# Mutating an antibody Fv against a Saccharopolyspora ferredoxin subunit

The binder covers a strand and its neighbouring loops on a nitrite reductase/ring-hydroxylating ferredoxin subunit from Saccharopolyspora. This surface offers a valine-rich patch, a glutamate, an arginine near a phenylalanine, and an alanine-glycine loop with accessible backbone.

Target sequence: MVSSEVHPPAESWVEVPGVSDLAQGEIVTTRVAGEFIAVCNADGVVRAFRDECPQCALPIGGGRLLGELLWCAGCVEPFDVPAGGVGRKRARLRLTARSLTVSGGTARIALSA

Starting Fv: VH: EVQLVESGGGLVQPGGSLRLSCAASGFTFSSFAMNWVRQAPGKGLEWVSWIEQKGIIIYYADSVKGRFTISRDNAKNSLSLQMNSLRDEDTAVYYCARELIPNRLPGLDVWGQGTTVTVSS VL: DIQMTQSPSSVSASVGDRVTITCRASQGISKSLAWYQQKPGKAPKFLIYAASSLQSGVPSRFSGSGSGTDFTLTISSLQPEDFATYYCLQGFDFPDTFGGGTKVEIK

In silico complex, binder last:
């Protein structure tokens, strides 16, 4: 199979205004295909995750982003954003990553991650 | 105790402007996405706009894009809808509503009483 | 845009009857559907989220079911206070869209 740009079906991508220029240190939450998604800019690395702490189930978008770490407001687990959301205190914990693309200045998110 | 109260409705001529407000109390306003929903006389409910917790991500119904602006002031626990270039079809009761954030599945769990906007010549 | 087709548009029923209301989505929306009750002159009241989860304080005679495109709200034993118009709402994709409503009339 020719390796090429692989995207979920067009119906599953959601255009998200304001994400392509999201400032460092910001976390925002939106809805994509019936799921809440947190988008964060951790020191220039922009990533999307299901808006749920895997340990305490609180919305992770209500947490605190400090450098590369996204801290859950409930259990205070720091998740390593560039490393795909792996817990730094408890490496068995991991945020659920979601696909994010930026094309032509427009950001789009899908659940196929 | 959880409460949303809309204000700012009134009579306005076509082409005019109006600003609606929604005052929130009894909950942490900044933790919830907020909506405007409207209902024309004798008609069903129509979703108008949505704004996320920090006011960075916003969506509008096609019928109001370019004319209406949703905003929020989390320090004042208030949601606003600036309505410009009003048309007869914008006549409705306007509700603000809080989006429920249970584990993955959205819903509008708290509604205000509504404020009435009448656009007529 | 996802269109929500709600049926019937109205129903007349007696106290104690079982009433079933349906919503059909123009595309799959998983379980991203809520149900609302609205009485004349009042704001809508939230009944059900996630297609089948009952909001706190809602009587157990209300139930919801469905996933994908076909959804049902059931009132197992109609009471006089259930006279109202019922709406479904999808929250899968923006713009969010309501069904056209079902008016339940008690005879």
């Amino acid at each position: 199979m020719v390796s090429s740009e692989v995207h979920p079906p067009a119906e599953s991508w959601v255009e998200v205004p304001g994400v392509s220029d999201l400032a460092q240190g910001e976390i925002v939450t939106t809805r994509v295909a019936g799921e809440f998604i947190a988008v964060c800019n951790a020191d220039g690395v922009v990533r999307a995750f299901r808006d749920e702490c895997p340990q305490c189930a609180l919305p992770i978008g209500g947490g605190r982003l400090l450098g590369e770490l996204l801290w859950c407001a409930g259990c205070v687990e720091p998740f390593d954003v560039p490393a795909g959301g792996v817990g730094r205190k408890r490496a068995r914990l991991r945020l659920t990553a979601r696909s994010l693309t930026v094309s032509g200045g427009t950001a789009r998110i899908a659940l196929s991650a | 105790e959880v409460q949303l109260v809309e204000s700012g409705g009134g009579l306005v001529q076509p082409g005019g402007s109006l600003r609606l407000s929604c005052a929130a109390s009894g909950f942490t306003f900044s933790s919830f996405a907020m909506n405007w929903v409207r209902q024309a006389p004798g008609k069903g409910l129509e979703w108008v706009s949505w704004i996320e917790q920090k006011g960075i991500i916003i969506y509008y119904a096609d019928s109001v894009k370019g004319r209406f602006t949703i905003s929020r002031d989390n320090a004042k626990n208030s949601l606003s809808l600036q309505m410009n270039s009003l048309r007869d079809e914008d006549t409705a009761v306007y509700y603000c509503a809080r989006e429920l954030i249970p584990n993955r599945l959205p819903g509008l769990d708290v509604w205000g009483q509504g404020t009435t906007v009448t656009v007529s010549s | 845009d996802i269109q929500m087709t709600q049926s019937p548009s109205s129903v007349s029923a007696s106290v104690g009857d079982r009433v079933t209301i349906t919503c059909r989505a123009s595309q799959g929306i998983s379980k991203s559907l809520a149900w609302y009750q609205q009485k004349p002159g009042k704001a809508p009241k939230f009944l059900i989220y996630a297609a089948s989860s009952l909001q706190s304080g809602v009587p157990s005679r209300f139930s919801g079911s469905g996933s994908g495109t076909d959804f049902t709200l059931t009132i197992s034993s109609l009471q006089p206070e259930d006279f109202a118009t019922y709406y479904c709402l999808q929250g899968f994709d923006f713009p969010d869209t309501f069904g056209g409503g079902t008016k339940v009339e008690i005879k």

All structures and effects described here are predictions, and none rests on a binding measurement. HC and LC mark the binder's heavy and light chains, each numbered sequentially.

At the start, CDR-H2 lies over target Val16, Pro17, Val28 and Thr30, and HC Lys54 pairs with target Glu26. HC Glu99 and LC Asp96 form salt bridges with target Arg31, while the CDR-L3 backbone hydrogen-bonds to target Ala33 and Gly34. Each variant is built on, and compared with, the incumbent, the best design so far.

## Leucine in place of HC Trp50, glycine in place of HC Ile56

This pair of CDR-H2 mutations ranks far worse than the starting design. HC Trp50 rests on target Thr30, and HC Ile56 on target Gly18 and Val28, whereas the variant has no reliable pose. Lost nonpolar surface is a plausible cause, though neither mutation can be singled out.

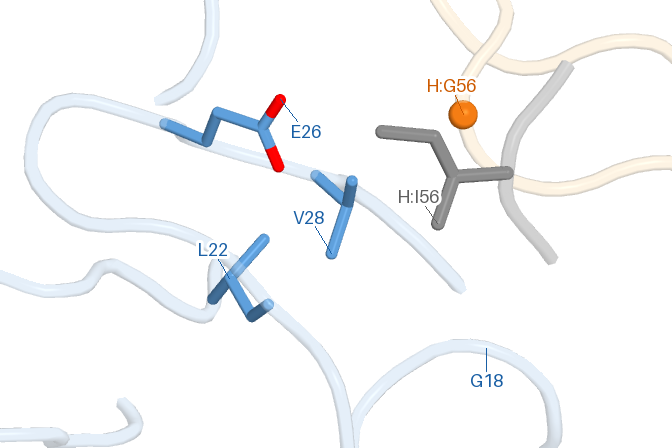
Glycine in place of HC Ile56 near target Gly18, Leu22 and Val28, with the old residue gray, the new one orange and the target blue. Dashes in these pictures mark polar contacts in a single prediction; the discussion ignores those that don't recur across predictions.

## Valine in place of both HC Ile57 and HC Ile101

The double valine variant is a large predicted loss. HC Ile57 sits among target Val16, Pro17, Val28 and Thr30, while HC Ile101 in CDR-H3 touches target Pro59. Each loses only a methyl group, yet the placement becomes uncertain, suggesting that at least one site needs isoleucine's reach.

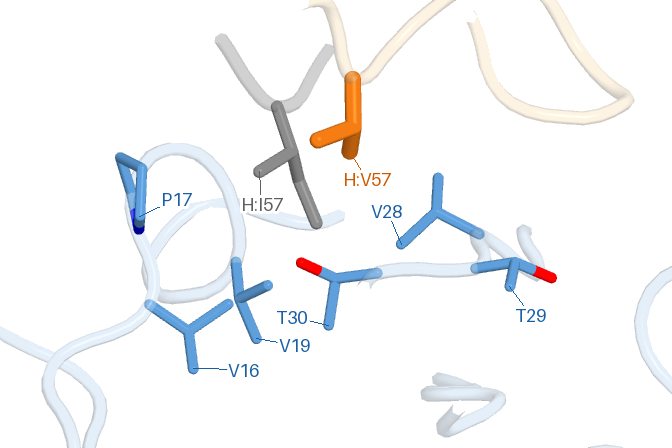
Valine in place of HC Ile57, with target Val16, Pro17, Val28 and Thr30.

## Tyrosine in place of both HC Gln53 and HC Ile57

With these tyrosines in CDR-H2, the design scores far below the incumbent. HC Gln53 only grazes target Thr29, but HC Ile57 is set into the valine-rich patch, where a ring may be too bulky. No dependable pose emerges to check that inference.

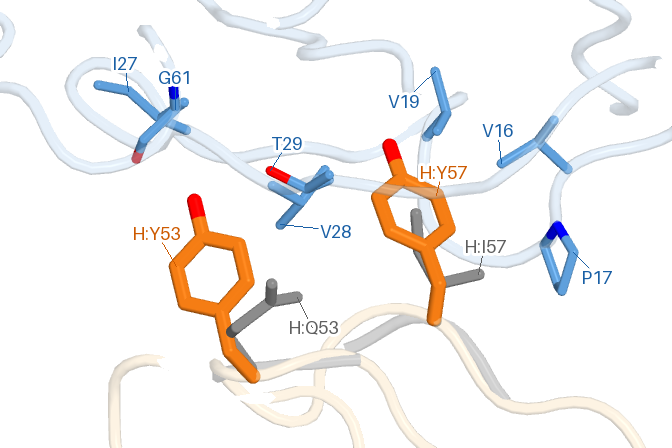
Tyrosines in place of HC Gln53 and Ile57, overlaid on the earlier pose near target Val16, Val28 and Thr29.

## Phenylalanine in place of HC Leu105, tyrosine in place of LC Phe92

Together these mutations rank better, and both enter the incumbent. LC Tyr92 keeps the backbone hydrogen bonds to target Ala33 and Gly34 and still leans on Ala33. HC Leu105 skims target Gly34 and Phe36, its replacement skims only Gly34, and HC Lys54 stops packing against target Ile27. These contacts do not explain the gain, which could come from either mutation.

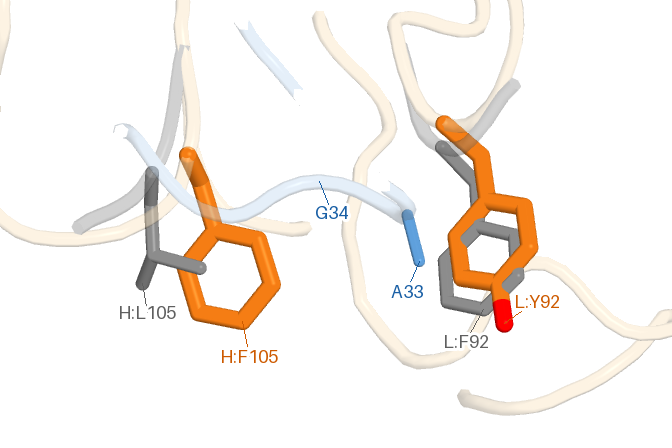
Tyrosine in place of LC Phe92 and phenylalanine in place of HC Leu105, beside target Ala33 and Gly34.

## Valine in place of HC Glu52, glutamine in place of HC Glu99

Replacing both glutamates is expected to hurt badly. In the incumbent, HC Glu52 lies against target Val28, and HC Glu99 forms a salt bridge with target Arg31 while touching Phe36. The variant cannot be placed with confidence. Losing the charge pair may matter, but so may putting a branched side chain beside target Val28.

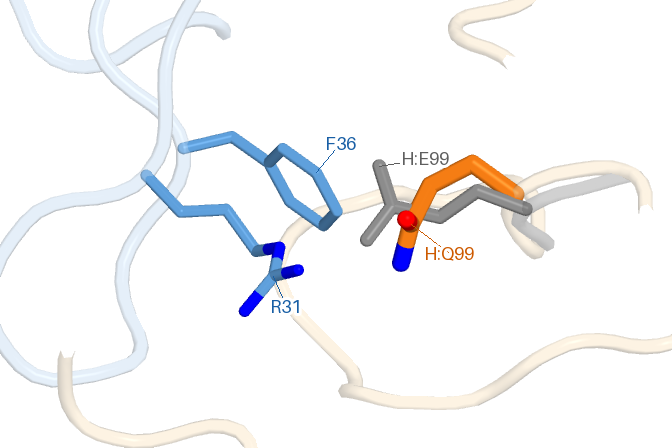
Glutamine in place of HC Glu99, overlaid on the earlier pose with target Arg31 and Phe36.

## Tyrosine in place of HC Ile57

On its own, this tyrosine ranks far worse. The incumbent's isoleucine nestles among target Val16, Val19, Val28 and Thr30, and the variant finds no convincing arrangement. The loss belongs to this position alone, probably because a long ring with a polar tip fits poorly among those short side chains.

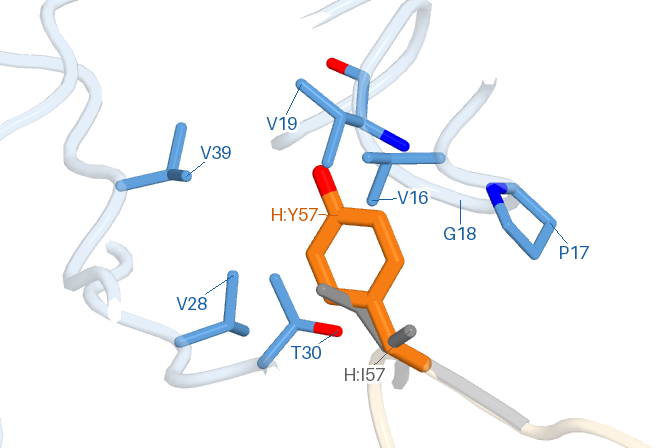
Tyrosine in place of HC Ile57, overlaid on the earlier pose with target Val16, Val19, Val28 and Thr30.

## Asparagine in place of HC Gln53, tryptophan in place of HC Ile56

A large predicted loss follows from this pair. HC Gln53 hardly reaches target Thr29, whereas HC Ile56 contacts target Gly18, Leu22, Glu26 and Val28. Crowding by the indole is a reasonable guess, but the variant's pose is unreliable and the asparagine may contribute.

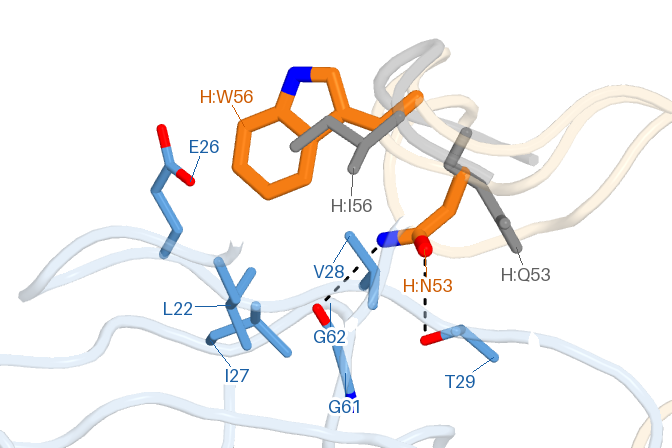
Tryptophan in place of HC Ile56 and asparagine in place of HC Gln53, near target Leu22, Val28 and Thr29.

## Glutamine in place of HC Glu52, phenylalanine in place of LC Tyr92

This variant scores far below the incumbent. Beforehand, HC Glu52 touches target Val28 and LC Tyr92 holds the target's Ala33-Gly34 backbone; afterwards, no trustworthy pose remains. Both mutations roughly preserve shape, which points to the lost charge, the lost hydroxyl or both.

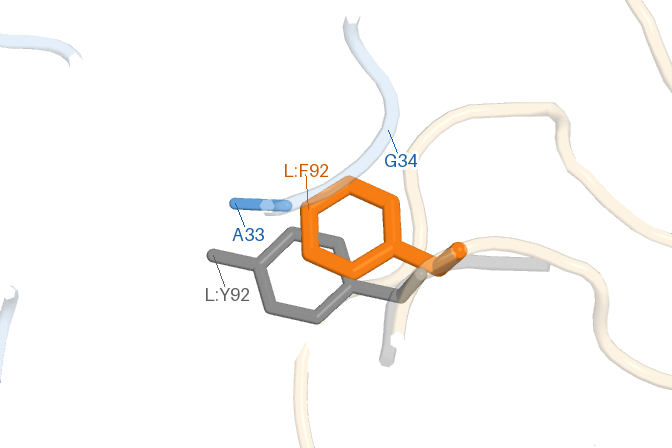
Phenylalanine in place of LC Tyr92, beside target Ala33 and Gly34.

## Glutamine in place of LC Asp96

This single CDR-L3 mutation is a predicted gain and is carried forward. The salt bridge from LC Asp96 to target Arg31 becomes a hydrogen bond. Nearby, HC Arg104 gains contact with target Phe36 as HC Glu99 loses it. LC Tyr92 settles against target Gly34 and exchanges its backbone-to-backbone bond with Ala33 for another hydrogen bond to that residue's backbone.

With HC Glu99 still supplying a countercharge, a longer, neutral partner may satisfy the arginine while letting the surrounding loops fit better.

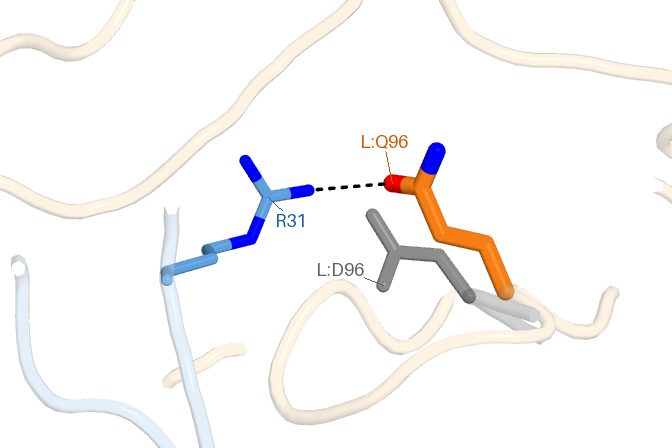
Glutamine in place of LC Asp96, with target Arg31.

## Tryptophan in place of LC Tyr92, glutamate in place of LC Phe94

The combination ranks far worse. LC Tyr92 packs and hydrogen-bonds along target Ala33 and Gly34, and LC Phe94 lies against target Arg31; the new contacts cannot be assigned reliably. Glutamate could in principle pair with the arginine, but it may be a poor trade for the ring, or the tryptophan may crowd the loop.

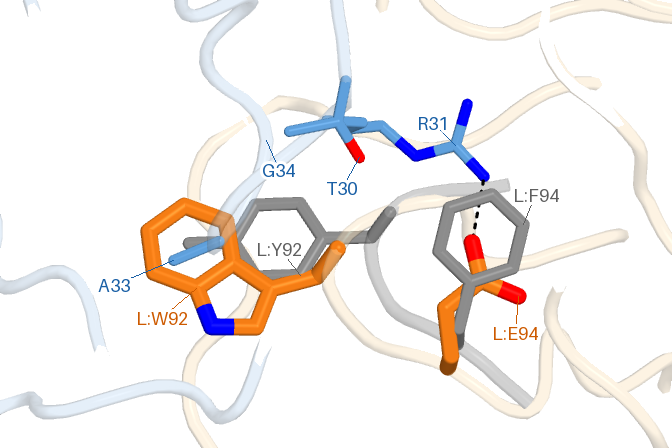
Tryptophan in place of LC Tyr92 and glutamate in place of LC Phe94, near target Arg31, Ala33 and Gly34.

## Isoleucine in place of HC Pro102, valine in place of HC Pro106

Exchanging these CDR-H3 prolines is expected to help, and the variant becomes the incumbent. HC Pro106 touches target Arg31, while valine reaches both Arg31 and Phe36. HC residue 102 makes no lasting target contact in either form, and LC Asp93 stops packing against target Ala33. The added nonpolar contact may explain the gain, as may a backbone freed from proline's constraints.

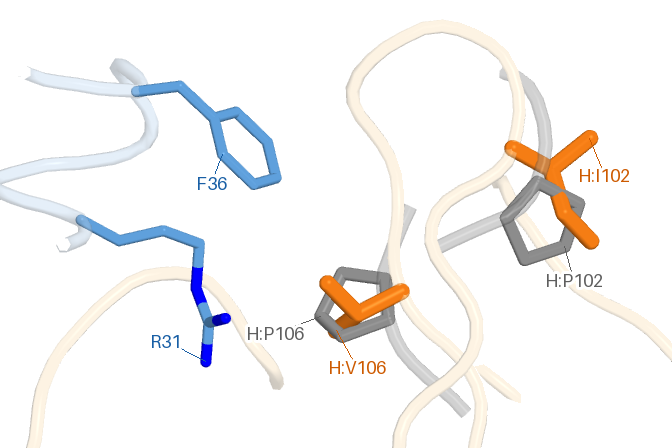
Valine in place of HC Pro106 and isoleucine in place of HC Pro102, with target Arg31 and Phe36.

## Alanine in place of HC Ile101

The alanine variant ranks about level with the incumbent, which keeps its isoleucine. Both side chains touch target Phe36, so the extra bulk appears to add little here.

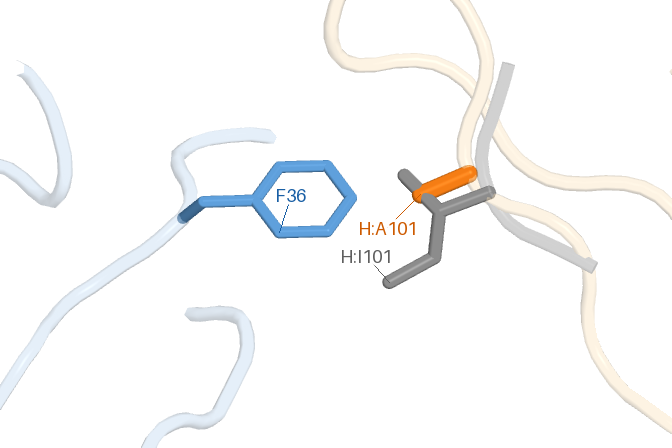
Alanine in place of HC Ile101, beside target Phe36.

## Arginine in place of LC Asp93, isoleucine in place of LC Phe94

These neighbouring mutations bring a large predicted loss. LC Asp93 hydrogen-bonds to the backbone of target Ala33, and LC Phe94 flanks target Arg31, but the variant's placement is uncertain. A new positive charge near the target arginine could be unfavorable, as could removing the flat ring beside it.

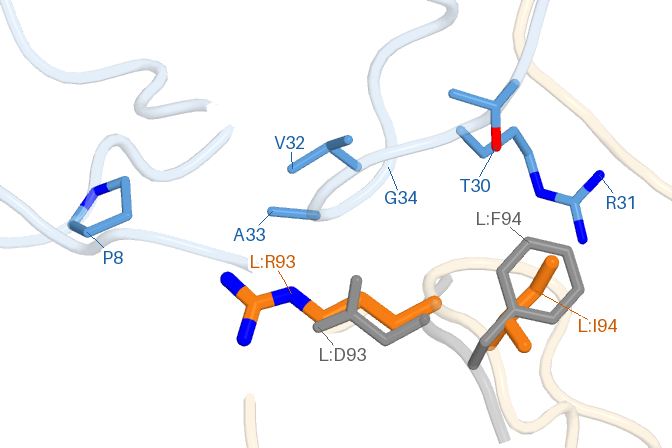
Arginine in place of LC Asp93 and isoleucine in place of LC Phe94, overlaid on the earlier pose near target Arg31 and Ala33.

## Phenylalanine in place of LC Tyr92, tyrosine in place of LC Phe94

With these aromatics swapped, the design scores far below the incumbent. LC Phe92 keeps the packing on target Ala33 and Gly34 and the backbone bond to Gly34, but loses the hydrogen bond to Ala33. LC Tyr94 still lies against target Arg31 and adds a hydrogen bond to it. The lost bond may outweigh the new one, or the added hydroxyl may disturb the arginine's other partners.

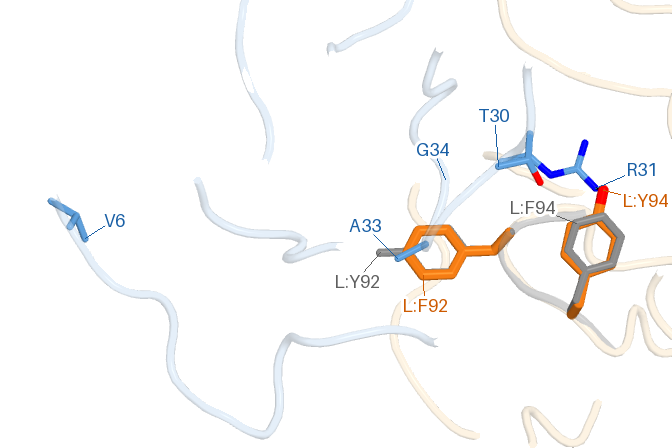
Phenylalanine in place of LC Tyr92 and tyrosine in place of LC Phe94, near target Arg31, Ala33 and Gly34.

## The resulting design

The best design carries HC Ile102, Phe105 and Val106 with LC Tyr92 and Gln96. It ranks far better than the start, and its interface is predicted with confidence.

Final Fv: VH: EVQLVESGGGLVQPGGSLRLSCAASGFTFSSFAMNWVRQAPGKGLEWVSWIEQKGIIIYYADSVKGRFTISRDNAKNSLSLQMNSLRDEDTAVYYCARELIINRFVGLDVWGQGTTVTVSS VL: DIQMTQSPSSVSASVGDRVTITCRASQGISKSLAWYQQKPGKAPKFLIYAASSLQSGVPSRFSGSGSGTDFTLTISSLQPEDFATYYCLQGYDFPQTFGGGTKVEIK

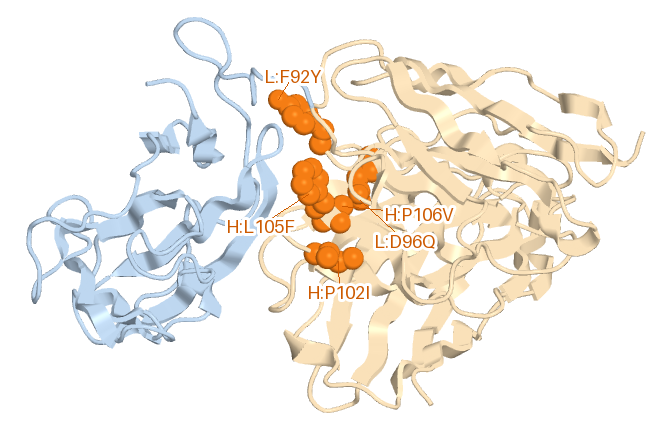
The whole final complex, with the target pale blue, the binder pale orange and side chains that differ from the start as orange spheres.

## What this target wants from a binder

On the valine-rich patch, the predictions favor medium-sized aliphatic side chains at HC Ile56 and Ile57. Beside them, HC Trp50 covers target Thr30, HC Glu52 touches target Val28, and HC Lys54 pairs with target Glu26. Tyrosine at HC 57 is the clearest thing to avoid. Variants that resize HC 56 or neutralize HC 52 also fare poorly, though always alongside another mutation.

Around target Arg31, the favored arrangement combines an acid at HC Glu99, a neutral amide at LC Gln96, the backbone of LC Gly91, and nonpolar packing from LC Phe94 and HC Val106. Every variant replacing LC Phe94 ranks far worse, although none isolates it. Target Phe36 meets HC Val106, HC Ile101 (where alanine also serves) and HC Arg104, which also forms a salt bridge with target Glu52.

At the target's Ala33-Gly34 loop, the predictions favor partners for the exposed backbone, supplied by LC Tyr92 and Asp93. Variants replacing either rank far worse, again only in paired mutations, so keeping both is the better-supported choice.